The target is a DinB-like domain-containing protein from Propionibacteriaceae.

Target sequence: MSDATVILHDLVGRIRDEAASVCDGLAEEHARYQVNPGTNTICWLLWHTAREIDSQIHQALGGPQLWDEWADRLGLSLPPARLGSGATGYGQNPDDVIYVVAPVDDLLEYLTETCDETDALIDGLGVDDLGRIIDAAWNPPVTLSVRLVSILADALQHIGQAALVRGVAERATAE

Starting binder sequence: MTFLEKLLENPEKAEYVLNALYEYGMDHGGDTGDDAYKAADILAALIDGEEVSDEDREFLADQMHRLRYHLI

A model of the two together, with the target as the first chain:
């Protein structure tokens, strides 16, 4: 296991642990809370984060997405065409965010399984894999390692949003 | 070959950037979010094989440079 792989596992662990912390003791009503109309809910953020990692990690490293099974298990009310590009939330109408609702425990399970799969795929990588150029259009070119950092950093940012929304929701409803 | 021409050679790579621009727009309000949505619409048009103005092409390139760390 390379030093870079150890760093990537650390990032995945931060996402998994922070998501679990955000969900621990979270009321379902707060998971649907919006700070302002059209802003991201905790349900949406958990779902989108899992979808982002699932789709992009498998695009980069291969293998089937976990979404092939999880789409039915979550039972989202919106049809796939209203869940954004590739049913990921990307480009979704902000008015549809509030309709992305599932039990918090199910959303956390999907995200956790996505993190576990990411750890497993990272374990298969060597230093030569991480240095491979995957997008030569950019200057400097994007390597697999940079892409993996990008995916995981973005995921962690979304979970940070979820933590903020929870704090706001709990303060707003405690009064 | 220009940056955009290289990117558009592979639709999957172009779609990755498109999704990241949309996400930036969803995550950021105000003018910065709106600029990302505009860039995304321009890129989507290019992916579909539509022609865009030189001004729109330049706007997209400037946004991609500014937002590099959100798009790679």
């Amino acid at each position: 296991m390379s030093d870079a792989t150890v760093i990537l596992h650390d990032l995945v662990g931060r996402i998994r642990d922070e998501a679990a912390s955000v969900c621990d003791g979270l009321a379902e009503e707060h998971a649907r809370y919006q700070v302002n109309p059209g802003t991201n809910t905790i349900c949406w953020l958990l779902w989108h984060t899992a979808r982002e990692i699932d789709s992009q990690i498998h695009q980069a490293l291969g293998g089937p997405q976990l979404w092939d099974e999880w789409a039915d298990r979550l039972g989202l009310s919106l049809p796939p065409a209203r869940l954004g590009s590739g049913a990921t939330g990307y480009g979704q109408n902000p008015d549809d965010v509030i309709y992305v609702v599932a039990p918090v425990d199910d959303l956390l399970e999907y995200l956790t399984e996505t993190c576990d799969e990411t750890d497993a795929l990272i374990d298969g990588l060597g230093v030569d894999d991480l240095g491979r150029i995957i997008d030569a259009a950019w200057n400097p070119p994007v390597t697999l390692s940079v892409r993996l950092v990008s995916i995981l950093a973005d995921a962690l940012q979304h979970i940070g949003q979820a933590a903020l929304v929870r704090g706001v929701a709990e303060r707003a409803t405690a009064e | 070959m220009t940056f955009l021409e290289k990117l558009l050679e592979n639709p999957e790579k172009a779609e990755y950037v498109l999704n990241a621009l949309y996400e930036y727009g969803m995550d950021h309000g105000g003018d910065t979010g709106d600029d990302a949505y505009k860039a995304a619409d321009i890129l989507a048009a290019l992916i579909d094989g539509e022609e865009v103005s030189d001004e729109d092409r330049e706007f997209l390139a400037d946004q991609m440079h500014r937002l590099r760390y959100h798009l790679i």

All structures and binding changes here come from a model's predictions for each variant, not from measurements.

Round 1. Binder R68 and I72 both rest on target W138, with R68 also reaching P140 and I72 reaching V142, V146 and R147. After R68Y/I72V, is the binder predicted to bind more or less avidly?

Result: Less avidly, it seems, so the starting design remains the parent sequence. Both new residues keep the old contacts, backbone hydrogen bonds included, which leaves the loss unexplained.

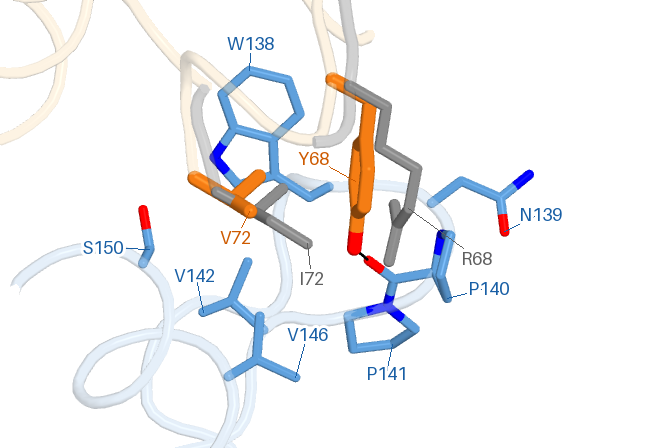
R68Y/I72V near target W138, P140 and V142, with old side chains gray, new ones orange and target residues blue. Each close-up shows one of several predicted models, with close polar atoms joined by dashes; the text counts only contacts that most of the models share.

Round 2. Binder F3 and R68 flank target W138, while binder E23 lies against target Y90 and H158, near the acidic E52 and D154. In the model, does F3Y/E23Q/R68Y tighten or loosen the complex?

Result: It loosens the modelled complex greatly. Q23 hydrogen-bonds to target H48 and H158, but binder Y16 trades its hold on target R147 for a bond to Q56. Any relief of charge repulsion is apparently outweighed.

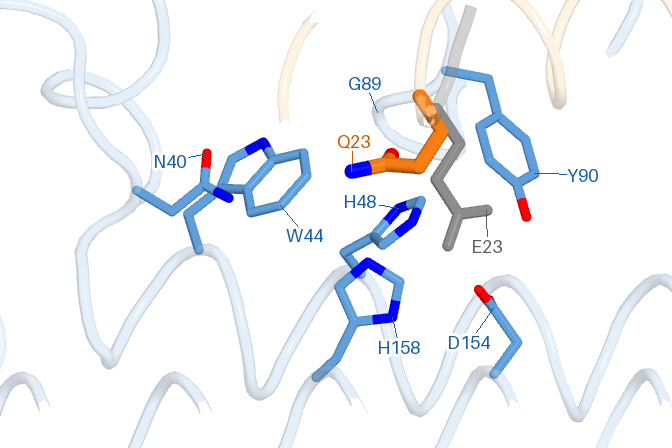
E23Q among target H48, Y90, D154 and H158.

Round 3. Binder D27 hydrogen-bonds to target N40, H158 and Q161, binder M64 touches target W138, and binder E15 has no steady partner. Evaluate E15N/D27Q/M64Q: better binder, worse binder, or equivalent?

Result: A far worse predicted binder, which the model cannot place reliably. Disturbing the hydrogen bonds of D27 is one plausible cause.

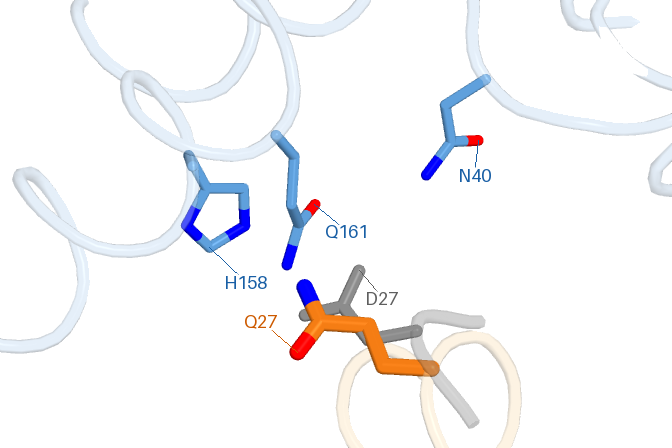
D27Q beside target N40, H158 and Q161.

Round 4. L7, in the binder's first helix, only grazes target D135 and A137. After L7I, is binding expected to be more or less avid?

Result: More avid, by the prediction, and L7I enters the parent sequence. I7 nestles against target A137 and W138, and binder D27 gains packing with target H158. Isoleucine's branching probably fits this nonpolar stretch of loop better.

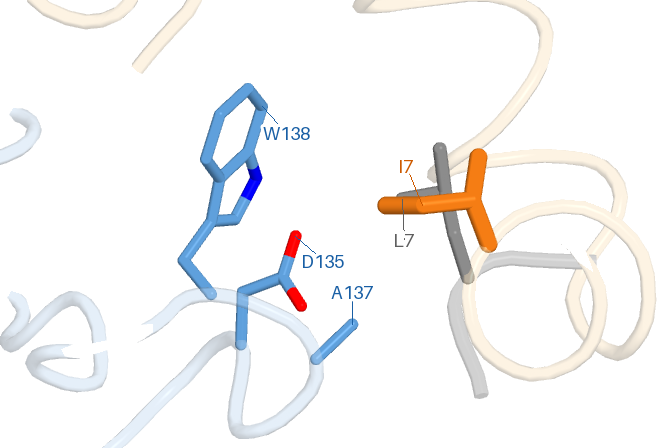
L7I beside target D135, A137 and W138.

Round 5. In the binder's second helix, Y16 contacts target Q56 and hydrogen-bonds to R147, while V17 brushes target W138. Does Y16W/V17M tighten or loosen the modelled complex?

Result: Neither; predicted binding is about the same, and the parent sequence stays. M17 reaches target W138, but W16 gives up target R147, so gains and losses may cancel.

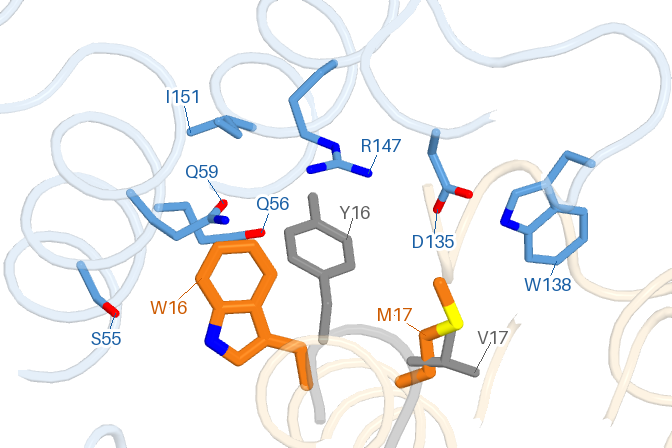
Y16W/V17M near target Q56, W138 and R147.

Round 6. Binder L18 skims target R82, and binder D27 bonds to target N40, H158 and Q161. Is L18M/D27L a better, worse or equivalent binder?

Result: Far worse, as computed. L27 merely leans on target H158, M18 has no steady partner, and binder D48 loses its salt bridge to target R82. A hydrocarbon side chain probably leaves the polar site around position 27 unsatisfied.

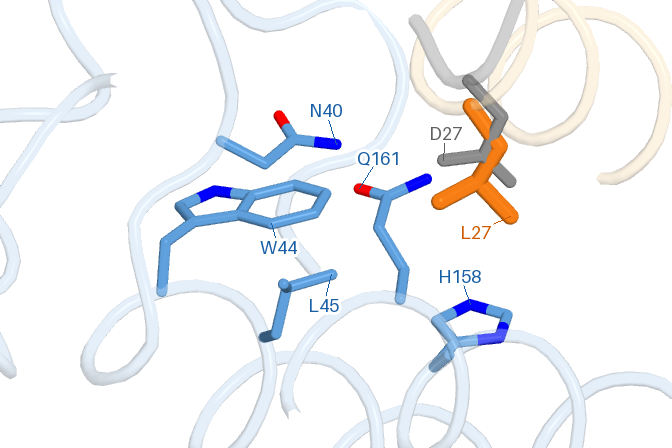
D27L among target N40, W44, H158 and Q161.

Round 7. Binder F3 and R68 sit on the target's W138 loop, and binder M26 rests on target W44. After F3M/M26H/R68Y, does the design bind more or less avidly?

Result: Apparently neither; predicted binding looks unchanged, and the mutations are not kept. H26 bonds to the target's G38 backbone and touches P94, and M3 and Y68 both reach target N139. Binder Y16 loses target R147, and the effects may offset one another.

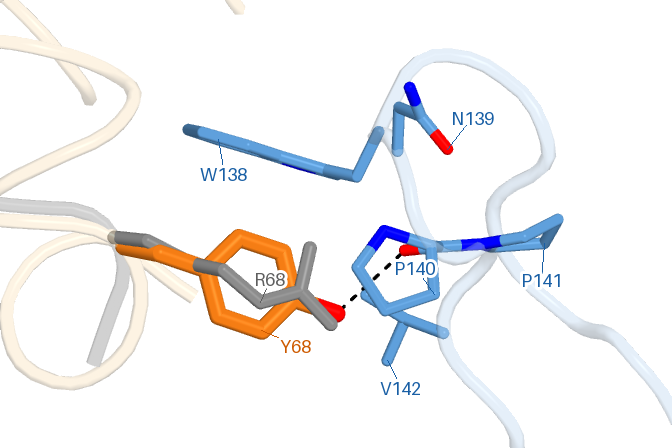
R68Y beside target W138, N139 and P140.

Round 8. Binder M26 touches target W44, binder D48 pairs with target R82, and the binder's terminal I72 sits among target W138, V142 and V146. In the model, does M26G/D48H/I72M tighten or loosen the complex?

Result: It loosens the modelled complex sharply, leaving no dependable binding geometry. Removing a packing side chain and a salt-bridging charge while reshaping the terminus may be too much at once.

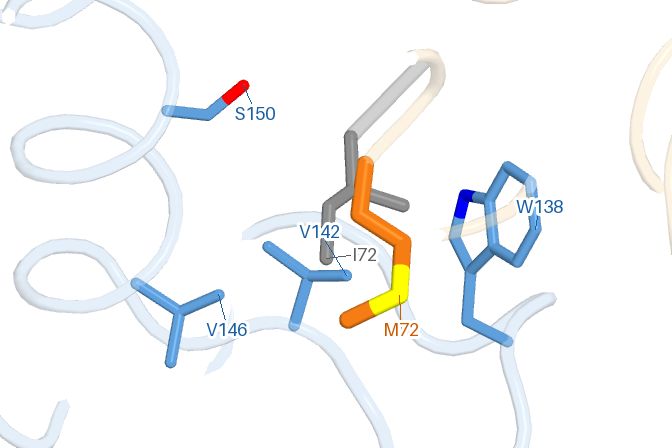
I72M near target W138, V142 and V146.

Round 9. Binder N19 and E23 lie against target Y90, E23 also bonds to target H48, and binder R68 bonds to the target's P140 backbone. Evaluate N19M/E23H/R68T: better, worse, or equivalent?

Result: A much worse binder in the prediction. M19 adds target Q56, but H23 keeps only target H48 and T68 only target W138. Binder D27 also loses its bonds to target N40 and Q161, suggesting that both ends of the interface suffer.

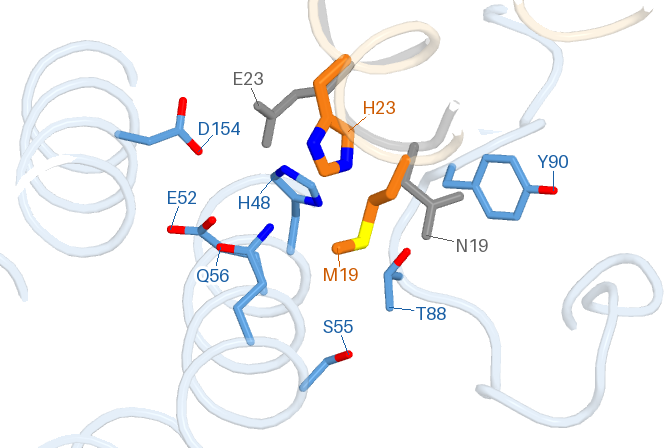
N19M/E23H near target H48, Q56 and Y90.

Round 10. Along the binder's second helix, N19 meets target Y90 and M26 meets target W44. After N19G/M26H, is the binder predicted to bind more or less avidly?

Result: More avidly, it seems, and both mutations join the parent sequence. H26 hydrogen-bonds to target N40 and the G38 backbone and rests on P94. G19 makes little contact, but binder Y16 and A20 now meet target Y90, though Y16 leaves target R147. Glycine may let the helix settle closer while histidine adds polar anchoring; their shares cannot be separated.

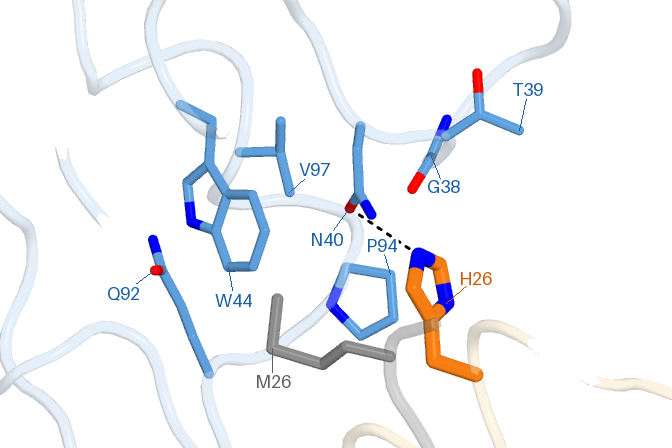
M26H among target G38, N40, W44 and P94.

Round 11. Binder F3 covers target A137 and W138. Does F3M alone tighten or loosen the computed complex?

Result: Neither; modelled binding is essentially unchanged, and F3 stays. M3 keeps target W138, which binder V17 now touches and binder R68 no longer does. An aromatic ring seems unnecessary at position 3.

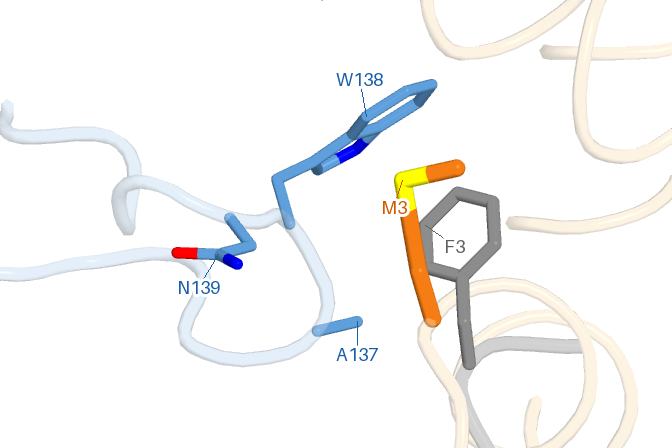
F3M beside target A137, W138 and N139.

Round 12. Binder E15 forms a salt bridge with target R82 and touches L83. Does E15Q make a better, worse or equivalent binder?

Result: Equivalent in the model, so E15 is retained. Q15 loses the salt bridge and only grazes target L83, which suggests that this charge pair contributes little.

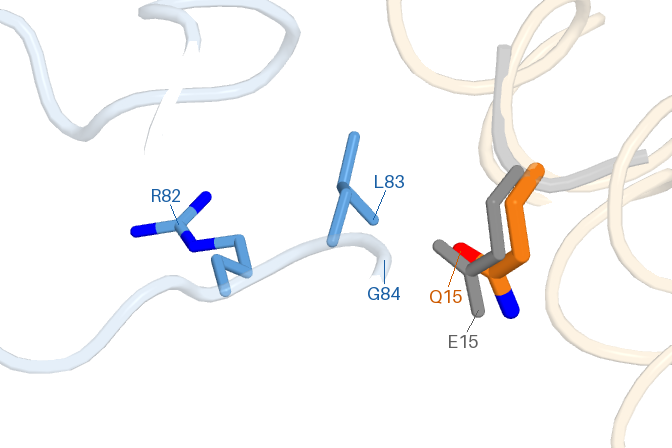
E15Q beside target R82 and L83.

Round 13. Binder Y16 bonds to target Q56 and lies on Y90, binder Y22 rests on target G91, and binder Y69 brushes target S150. After Y16H/Y22R/Y69H, is binding more or less avid?

Result: More avid, the model predicts, and this becomes the parent sequence. H16 keeps target Y90 but drops Q56, R22 stays on target G91, and H69 remains peripheral. No new contact accounts for the gain.

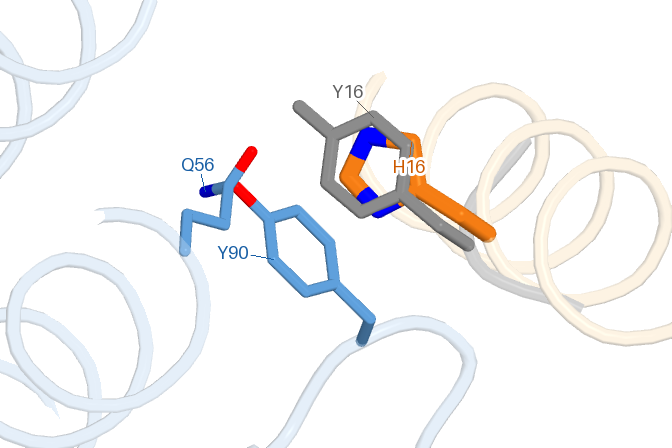
Y16H near target Q56 and Y90.

Round 14. Binder K13 forms a salt bridge with target D135, and binder D27 bonds to target N40 and Q161. Does K13N/D27L tighten or loosen the modelled complex?

Result: It loosens the modelled complex. N13 scarcely reaches the target, and L27 touches target Q161 without hydrogen bonding. Lost polar pairing at either position could be responsible.

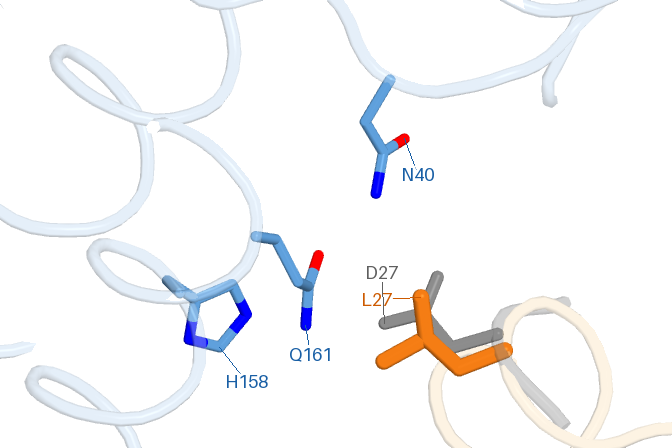
D27L beside target N40, H158 and Q161.

Round 15. Binder G19 shares a backbone-to-backbone hydrogen bond with target G91, while binder F3 and R68 hold the target's W138 loop. Evaluate F3M/G19D/R68F: better, worse, or equivalent?

Result: A far worse predicted binder, with no trustworthy placement. F3M alone was neutral, so suspicion falls on the other two: aspartate may crowd the close backbone approach, and phenylalanine may suit the loop poorly.

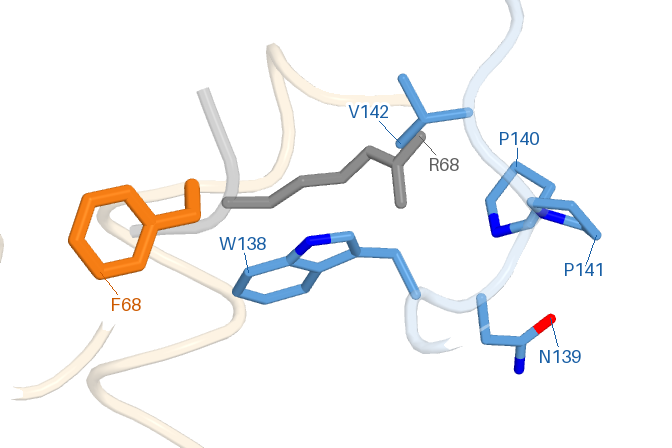
R68F near target W138, P140 and V142.

Round 16. Binder E12 skims target L83, binder E15 engages target R82 and L83, and binder M64 lies on target W138. After E12D/E15D/M64Y, should the design bind more or less avidly?

Result: Much less avidly, by the prediction. Neither aspartate holds a steady contact. Y64 still touches target W138, but binder I7 loses it and binder F3 loses target A137. Since E15Q was tolerated, disruption by the bulky tyrosine is a reasonable but unproven explanation.

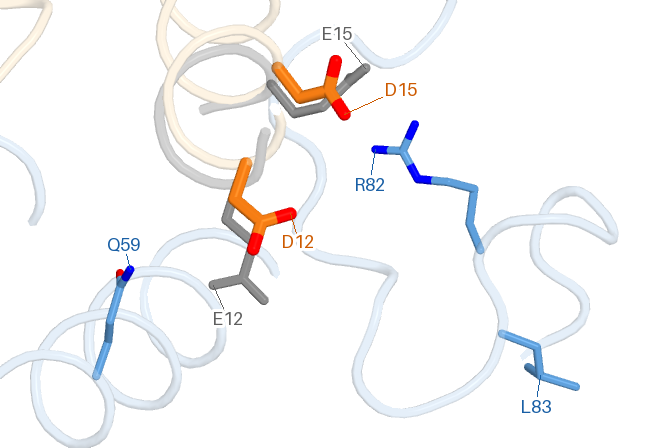
E12D/E15D near target Q59, R82 and L83.

Round 17. Binder H16 rests on target Y90, binder E23 bonds to target H48 and H158, and binder R68 contacts target W138 and P140. In the model, does H16R/E23Q/R68Y tighten or loosen the complex?

Result: It loosens the predicted complex. R16 bonds to target Q56 but approaches the similarly charged R147, Q23 loses both histidine bonds, and Y68 keeps the old contacts. Binder G19 also loses its bond to target G91. Repulsion and lost hydrogen bonds may both contribute.

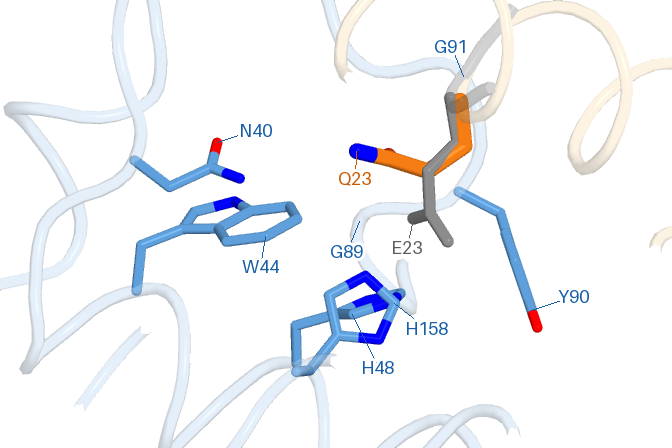
E23Q among target H48, Y90 and H158.

Round 18. Binder H26 and D27 both bond to target N40, and to target G38 and Q161 respectively. Is H26M/D27R a better, worse or equivalent binder?

Result: Worse, as computed. M26 retains only target P94, while R27 turns to a salt bridge with target D154 and a hydrogen bond to Q157. These apparently do not replace the network around target N40.

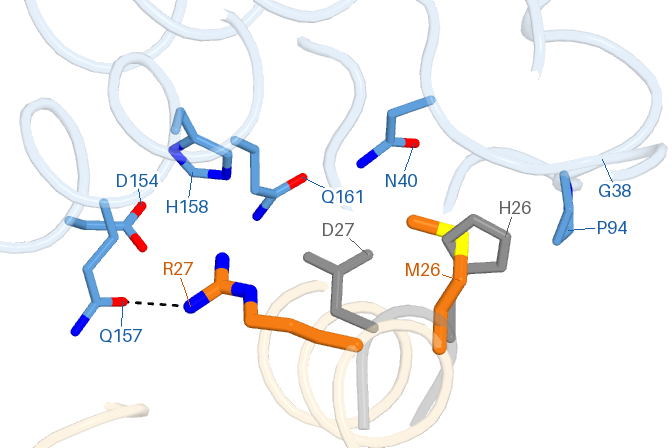
H26M/D27R near target N40, P94, D154 and Q157.

The best design overall comes from round 13. It carries L7I/Y16H/N19G/Y22R/M26H/Y69H, has a confidently modelled interface, and is predicted to bind far better than the starting binder.

Final sequence: MTFLEKILENPEKAEHVLGALREYGHDHGGDTGDDAYKAADILAALIDGEEVSDEDREFLADQMHRLRHHLI

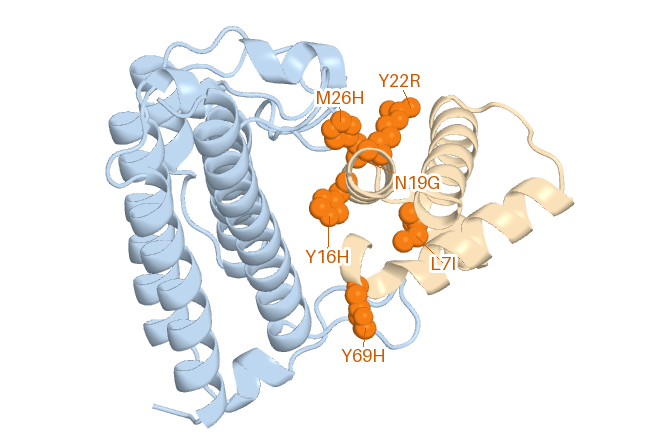
The whole final complex, with the target pale blue, the binder pale orange and side chains that differ from the start as orange spheres.

What does this target want from a binder? The predictions favor nonpolar packing around target W138, supplied by binder F3, I7, M64, R68, L71 and I72. Isoleucine at 7 is the only gain traced to a single mutation, and methionine serves about as well as phenylalanine at 3.

Along the binder's second helix, they favor a close approach to target Y90 and G91, with glycine at 19 and alanine at 20; histidine at 16 and arginine at 22 came as part of a favorable group. Further along they favor hydrogen-bonding side chains: glutamate at 23 for target H48 and H158, histidine at 26 for target G38 and N40, and aspartate at 27 for target N40 and Q161. The charge at binder position 15 appears dispensable.

The predictions argue against replacing binder E23 or D27, even to relieve a nearby like charge: every variant that did so fared worse, though each also carried other mutations. No variant replacing binder R68 improved, and on similarly shared evidence, arginine at 16, aspartate at 19 and glutamine or tyrosine at 64 are disfavored.